Client: The target is the bacterial small ribosomal subunit protein uS15, with this sequence: MELDPVVTDSRKQQTIKEFQTKEGDSGSVEVQVALLTGRINQITEHLRTHPKDKHSQHGLLRLVGQRRRLLRYLGQEDVGRYRSLITRLGLRR

The starting minibinder is: QDEEEEEDEEDEEEVIEEILEGVLDFLEKLARKIKDEEIREMLLELIKDVKEPPDVVTLEEVFTIYIILANIVKSNQ

Backbone model:
């Protein structure tokens, strides 16, 4: 499963199904972080070839901040879910 | 055995954190040169957040900050 630059509707649905905590939960922290990670990766690659794209620069910073905030809250609420999530996404250092 | 206290068993993680702190300091200096006020403030705020331990995704975010900064500086932003 690739979370490559263009997060299509089918990829979003796969990500939601993989990370949802229960059926129909498209807004869980895990789902939001997973969708953000895919989008962050896409924009990062885009900026390698389009460095002057200020819209993408603002979007990338916004998305990274959003993901960081969600991860911090998850780690404070349930460290087990946090550790599982970052492992599944390959976000550990 | 030797009744010596060894408190340096975490040197590698401490060294990694020290390196990341130095990199973040350098990135902060670059960010302050950004002319776009909104991007500059967002990036400085992110850098400040990443410097605060305990952190969640430090290495990935340091790379992201560096990529953004490199692109902006090269684009004369």
């Amino acid at each position: 499963m690739e979370l490559d630059p263009v997060v299509t509707d089918s990829r979003k649905q796969q990500t939601i199904k993989e990370f949802q905590t229960k059926e129909g939960d498209s807004g869980s922290v895990e789902v939001q972080v997973a969708l953000l990670t895919g989008r962050i990766n896409q924009i990062t690659e885009h900026l390698r070839t389009h460095p002057k794209d200020k819209h993408s620069q603002h979007g990338l910073l916004r998305l990274v901040g959003q993901r960081r905030r969600l991860l911090r809250y998850l780690g404070q609420e349930d460290v087990g879910r946090y550790r599982s999530l970052i492992t599944r996404l390959g976000l550990r250092r | 055995q030797d009744e010596e206290e060894e408190e340096d068993e975490e040197d590698e993680e401490e060294v990694i954190e020290e390196i990341l702190e130095g990199v973040l300091d350098f990135l902060e200096k670059l960010a302050r040169k950004i002319k776009d006020e909104e991007i500059r403030e967002m990036l400085l705020e992110l850098i400040k957040d990443v410097k605060e331990p305990p952190d969640v995704v430090t290495l990935e975010e340091v790379f992201t900050i560096y990529i953004i900064l490199a692109n902006i500086v090269k684009s004369n932003q």

Consultant: The structures and binding effects we discuss are plausible, but all are computed rather than measured.

Client: What does M42→Y do in the binder's second helix?

Consultant: It scores below the starting design. Methionine rests against the target's L61 and R62, and so does tyrosine, so the contacts don't explain the drop. A flexible chain may simply fit there better than a rigid ring.

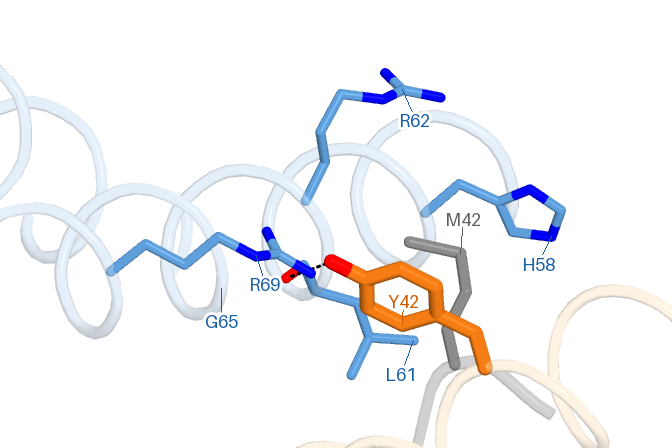
M42→Y near target H58, L61 and R62, with the old side chain gray, the new one orange and target residues blue. These views use one predicted model apiece and draw its polar contacts as dashes; the description keeps to bonds found in a majority of the models.

Client: And D36→E, in the loop before that helix?

Consultant: The score is essentially unchanged. Aspartate only grazes target K54 and H58, while the longer glutamate hydrogen-bonds to H58. Binder E60 also gains a salt bridge to target R67, and binder N71 a bond to the backbone of target P51. These additions bring no net benefit, so D36 stays.

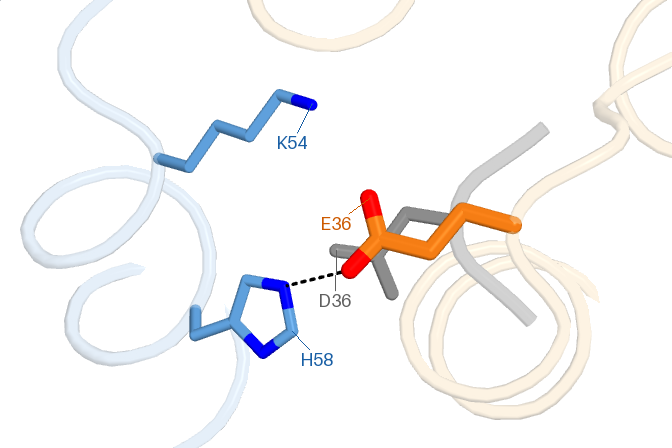
D36→E beside target K54 and H58.

Client: How does E61→Q fare in the third helix?

Consultant: It is predicted to be damaging. Glutamate lies against target R68 and forms a salt bridge with it. Glutamine has a similar shape but no charge, and this candidate cannot be placed reliably on the target, which suggests the charge pair helps anchor it.

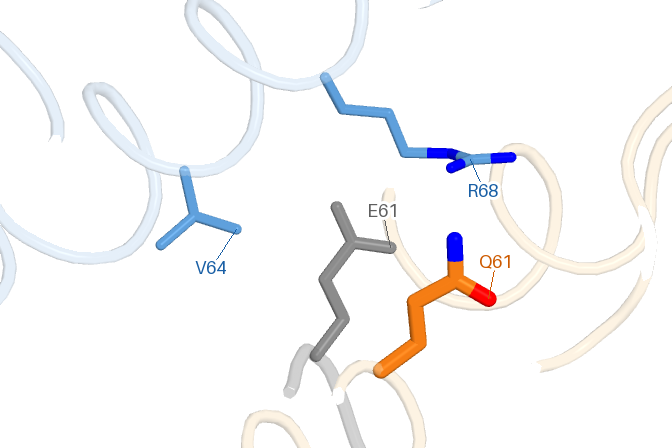
E61→Q with target V64 and R68.

Client: What about its neighbor, E60→D?

Consultant: That candidate is superior by the score and becomes the parent, the design that further mutations build on. Aspartate keeps glutamate's contact with target L91 and adds a hydrogen bond to the backbone of R92. Binder V57 now meets target L71, and binder L59 meets target R92. The shorter acid probably lets the target's tail settle closer.

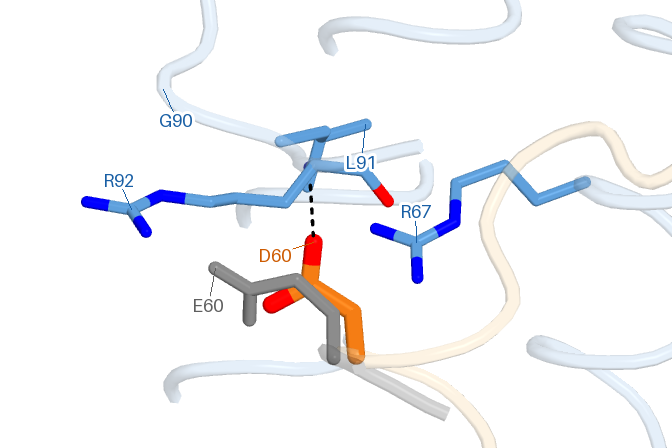
E60→D among target R67, G90, L91 and R92.

Client: And T58→A, near the start of the third helix?

Consultant: It is predicted to be tolerated, scoring level with the parent. Either residue merely brushes target R92 and R93, so there seems little to lose. Binder E61 picks up a contact with target V64, but the mutation is not kept.

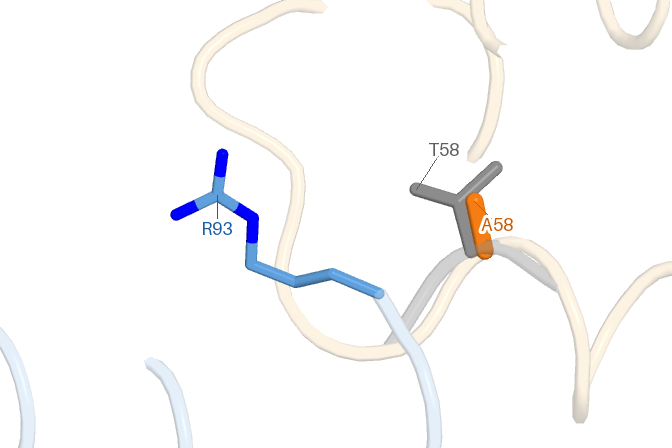
T58→A near target R93.

Client: What happens with L43→K in the second helix?

Consultant: It scores far below the parent. Leucine makes a hydrophobic contact with target L61, whereas the lysine candidate has no trustworthy bound arrangement. Burying a charge there is probably costly, particularly against a target already rich in positive residues.

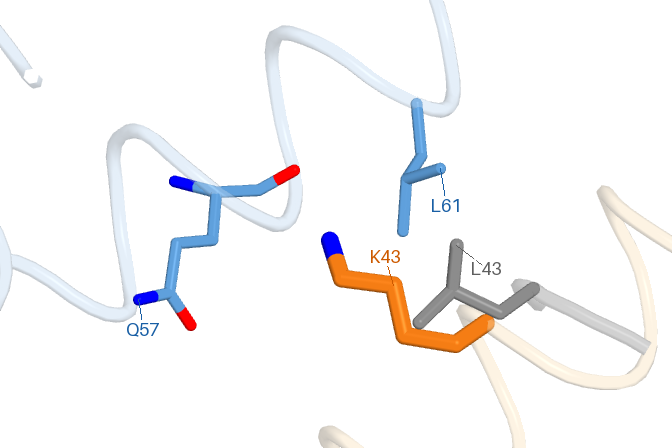
L43→K laid onto the parent's pose, with target Q57 and L61.

Client: What does E61→Q do with D60 in place?

Consultant: It is predicted to be severely damaging. The parent has glutamate's salt bridge to target R68, and with glutamine the binder's position again becomes uncertain. The neighboring aspartate apparently cannot stand in for that charge.

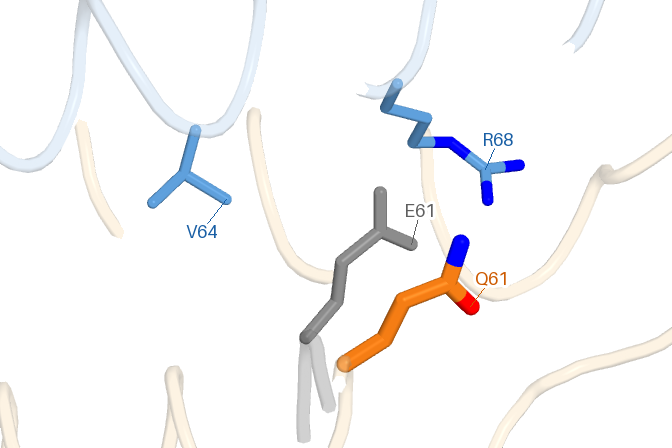
E61→Q in the D60 parent, with target V64 and R68.

Client: How about E38→Y, early in the second helix?

Consultant: It is inferior by the score. Tyrosine preserves glutamate's contact with target H58 and even adds a hydrogen bond to R62, so the contacts alone don't account for this. Giving up a negative charge beside a basic surface may outweigh the new bond.

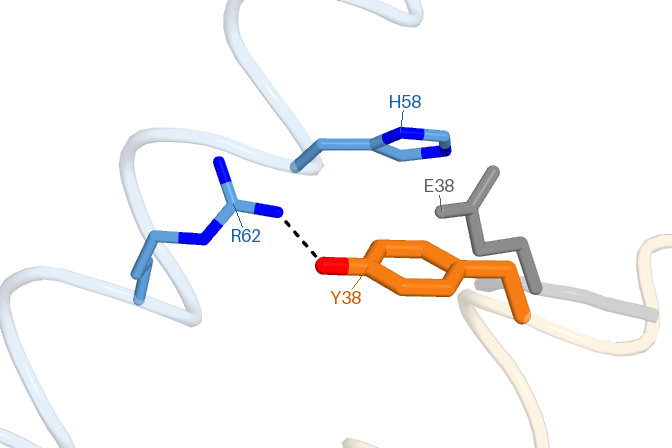
E38→Y with target H58 and R62.

Client: And L59→V in the third helix?

Consultant: It scores about the same as the parent and is not adopted. Leucine leans on target R92 and R93, which the shorter valine hardly reaches, and binder V56 loses a backbone hydrogen bond to target Y82. Leucine's packing here seems to contribute little.

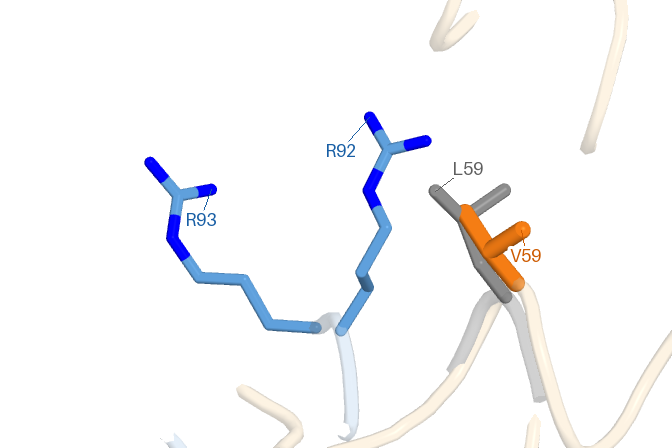
L59→V beside target R92 and R93.

Client: What of L46→I in the second helix?

Consultant: This one scores below the parent. Leucine sits against target V64, while isoleucine contacts L61 instead. The two are equally large and hydrophobic, but isoleucine branches next to the backbone, which may spoil the fit and suits a helix less well.

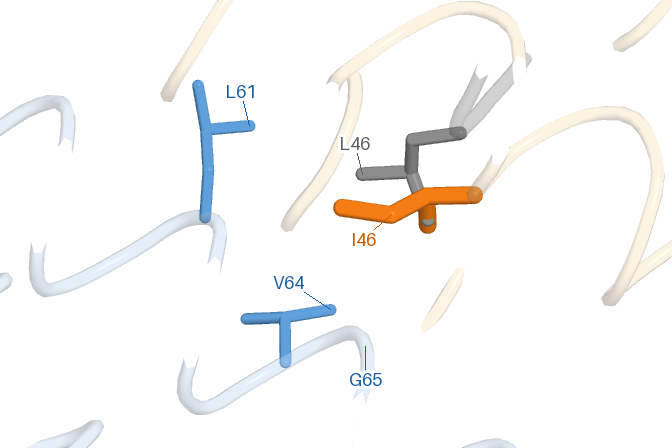
L46→I with target L61, V64 and G65.

Client: And L46→M at the same position?

Consultant: That is predicted to be neutral. Methionine maintains the contact with target V64. Like leucine, it has no branch next to the backbone, which supports the idea that shape matters here. The parent keeps L46.

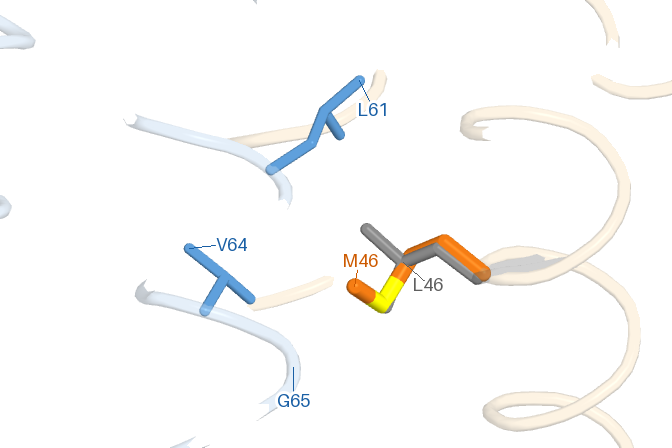
L46→M with target L61, V64 and G65.

Client: How does I39→N do, earlier in that helix?

Consultant: It is predicted to be damaging. Isoleucine packs against target Q57 and H58, and asparagine trades that for a hydrogen bond to H58. Binder T58 gains a backbone bond with target R92, but binder L43 loses target L61 and binder L59 loses target R93. Hydrophobic bulk at 39 probably helps seat the helix.

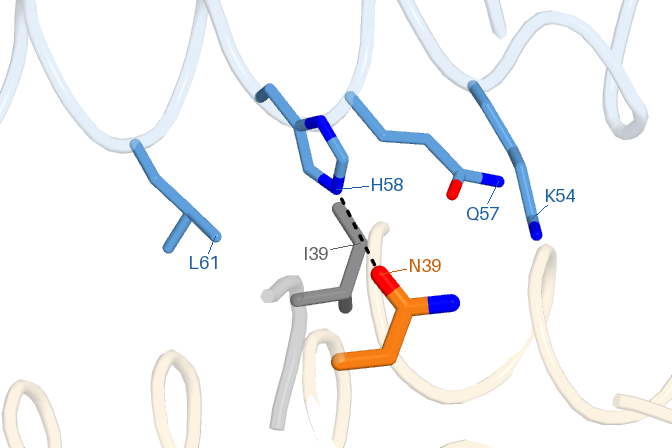
I39→N among target K54, Q57, H58 and L61.

Client: What about D60→I in the third helix?

Consultant: The candidate is inferior by the score. Isoleucine still touches target L91, but its side chain cannot make aspartate's hydrogen bond to the R92 backbone. Binder V56 also loses its contacts with target R68 and Y82, and binder L59 its packing against target R92. This site seems to need a short polar group.

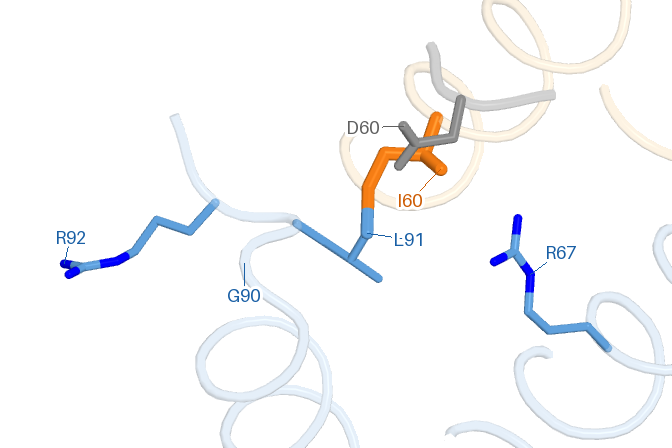
D60→I among target R67, G90, L91 and R92.

Client: And I16→K, in the first helix?

Consultant: It scores above the parent and replaces it. Neither residue touches the target consistently, so the effect is presumably indirect, perhaps through lysine pairing with the binder's many nearby acids. The backbone hydrogen bond to target Y82 shifts from binder V56 to V57, and binder L59 gains a backbone-to-backbone bond with target R92.

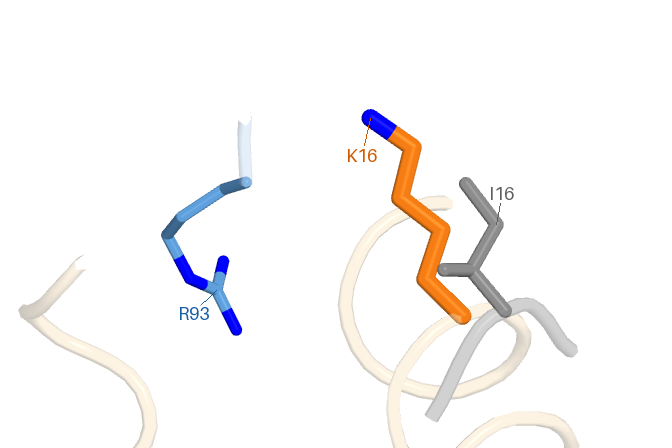
I16→K, shown with target R93.

Client: How does L46→I fare with K16 present?

Consultant: Again it is inferior by the score. This time isoleucine keeps target V64 and adds L61, while binder D60 and E61 gain salt bridges to target R92 and R67, respectively. However, binder V56 loses target R72, and binder V57 loses its bond to target Y82. The branching may shift the binder at the expense of that loop.

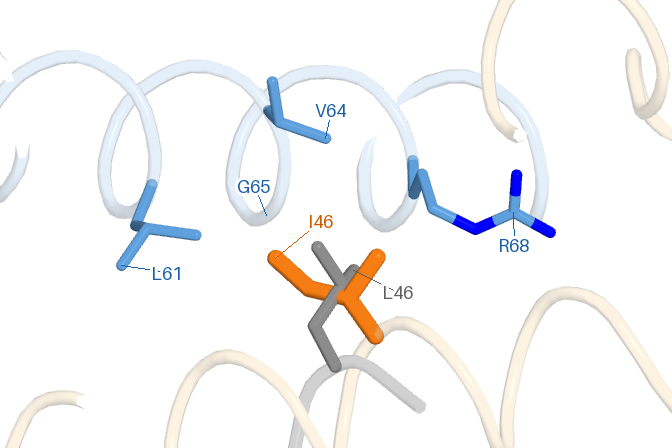
L46→I in the K16 parent, with target L61, V64, G65 and R68.

Client: What does L43→W do in the second helix?

Consultant: It is predicted to be highly damaging. Leucine fits against target L61, but with tryptophan no dependable complex emerges. The ring is probably too large. Taken with the lysine result, this suggests the site needs both nonpolar character and moderate size.

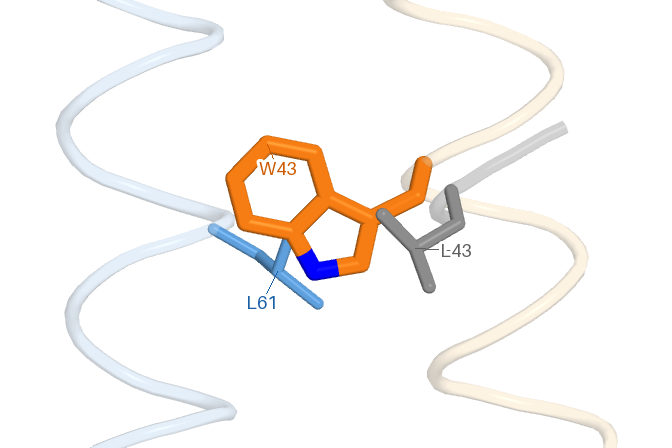
L43→W with target L61.

Client: And L59→Q in the third helix?

Consultant: It is predicted to be strongly advantageous and becomes the parent. Glutamine retains the packing against target R92 and R93, and the backbone-to-backbone bonding now includes R93 as well as R92. Binder E52 gains a backbone bond to target R68, and the bond to target Y82 returns from binder V57 to V56. Binder D49 loses salt bridges to target R68 and R72.

Since the added bond at 59 is between backbones, the side chain's role is an inference. A long polar residue may suit this arginine-rich tail better than leucine or valine, letting it lie along the binder.

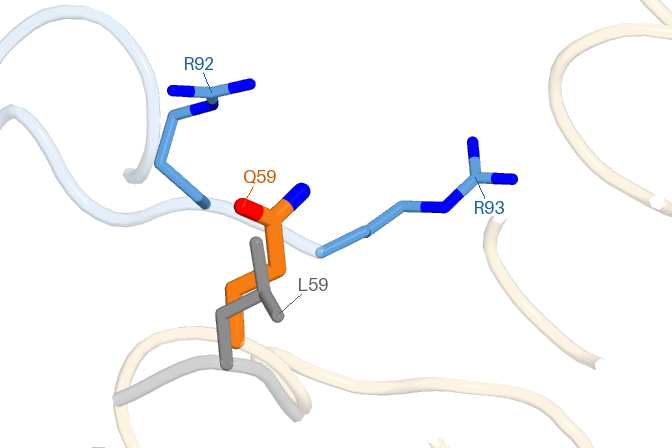
L59→Q beside target R92 and R93.

Client: What about D49→E, late in the second helix?

Consultant: It scores level with the parent, so D49 stays. Both acids have a backbone hydrogen bond to target R68, and glutamate also reaches R69 for a salt bridge. That pair may be too exposed to water to add much.

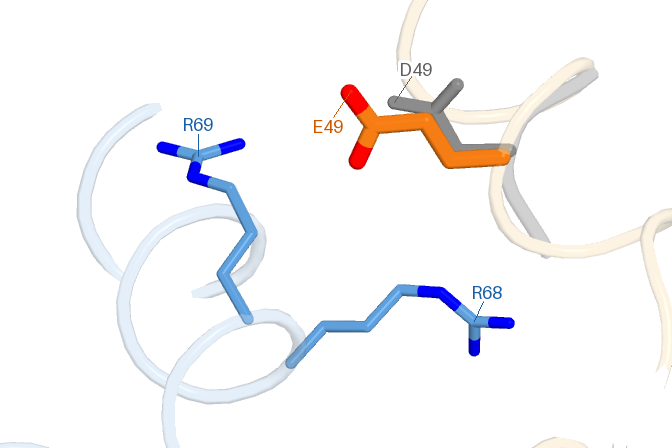
D49→E with target R68 and R69.

Client: Which design comes out best overall?

Consultant: The one carrying I16→K + E60→D + L59→Q. It scores far above the start, and its interface is predicted with confidence. Its sequence is: QDEEEEEDEEDEEEVKEEILEGVLDFLEKLARKIKDEEIREMLLELIKDVKEPPDVVTQDEVFTIYIILANIVKSNQ

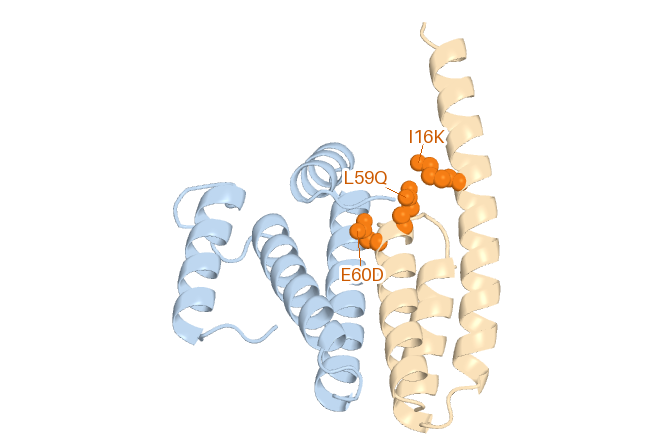
The final complex, with the target pale blue, the binder pale orange and the side chains changed from the start as orange spheres.

Client: So what does this target want from a binder?

Consultant: The predictions favor a closely fitted hydrophobic center. Binder I39, M42, L43 and L46 cover target Q57, H58, L61 and V64. The preferences are isoleucine at 39, methionine at 42, leucine at 43, and leucine or methionine at 46. Binder T64 and I68 pack around target L60, and binder V56 and V57 around target L71, though those positions are untested.

Around that center, the predictions favor well-placed polar residues: binder E61 for the salt bridge to target R68, the short D60 for the backbone of target R92, and Q59 along target R92 and R93. They also favor glutamate over tyrosine at binder 38 and, away from the interface, lysine over isoleucine at 16.

They argue against large rings at binder 42 or 43, lysine at 43, asparagine at 39, isoleucine at 46 or 60, and removing the charge at 61. Extra polar contacts at the rim, as from 36 or 49, do not by themselves improve predicted binding.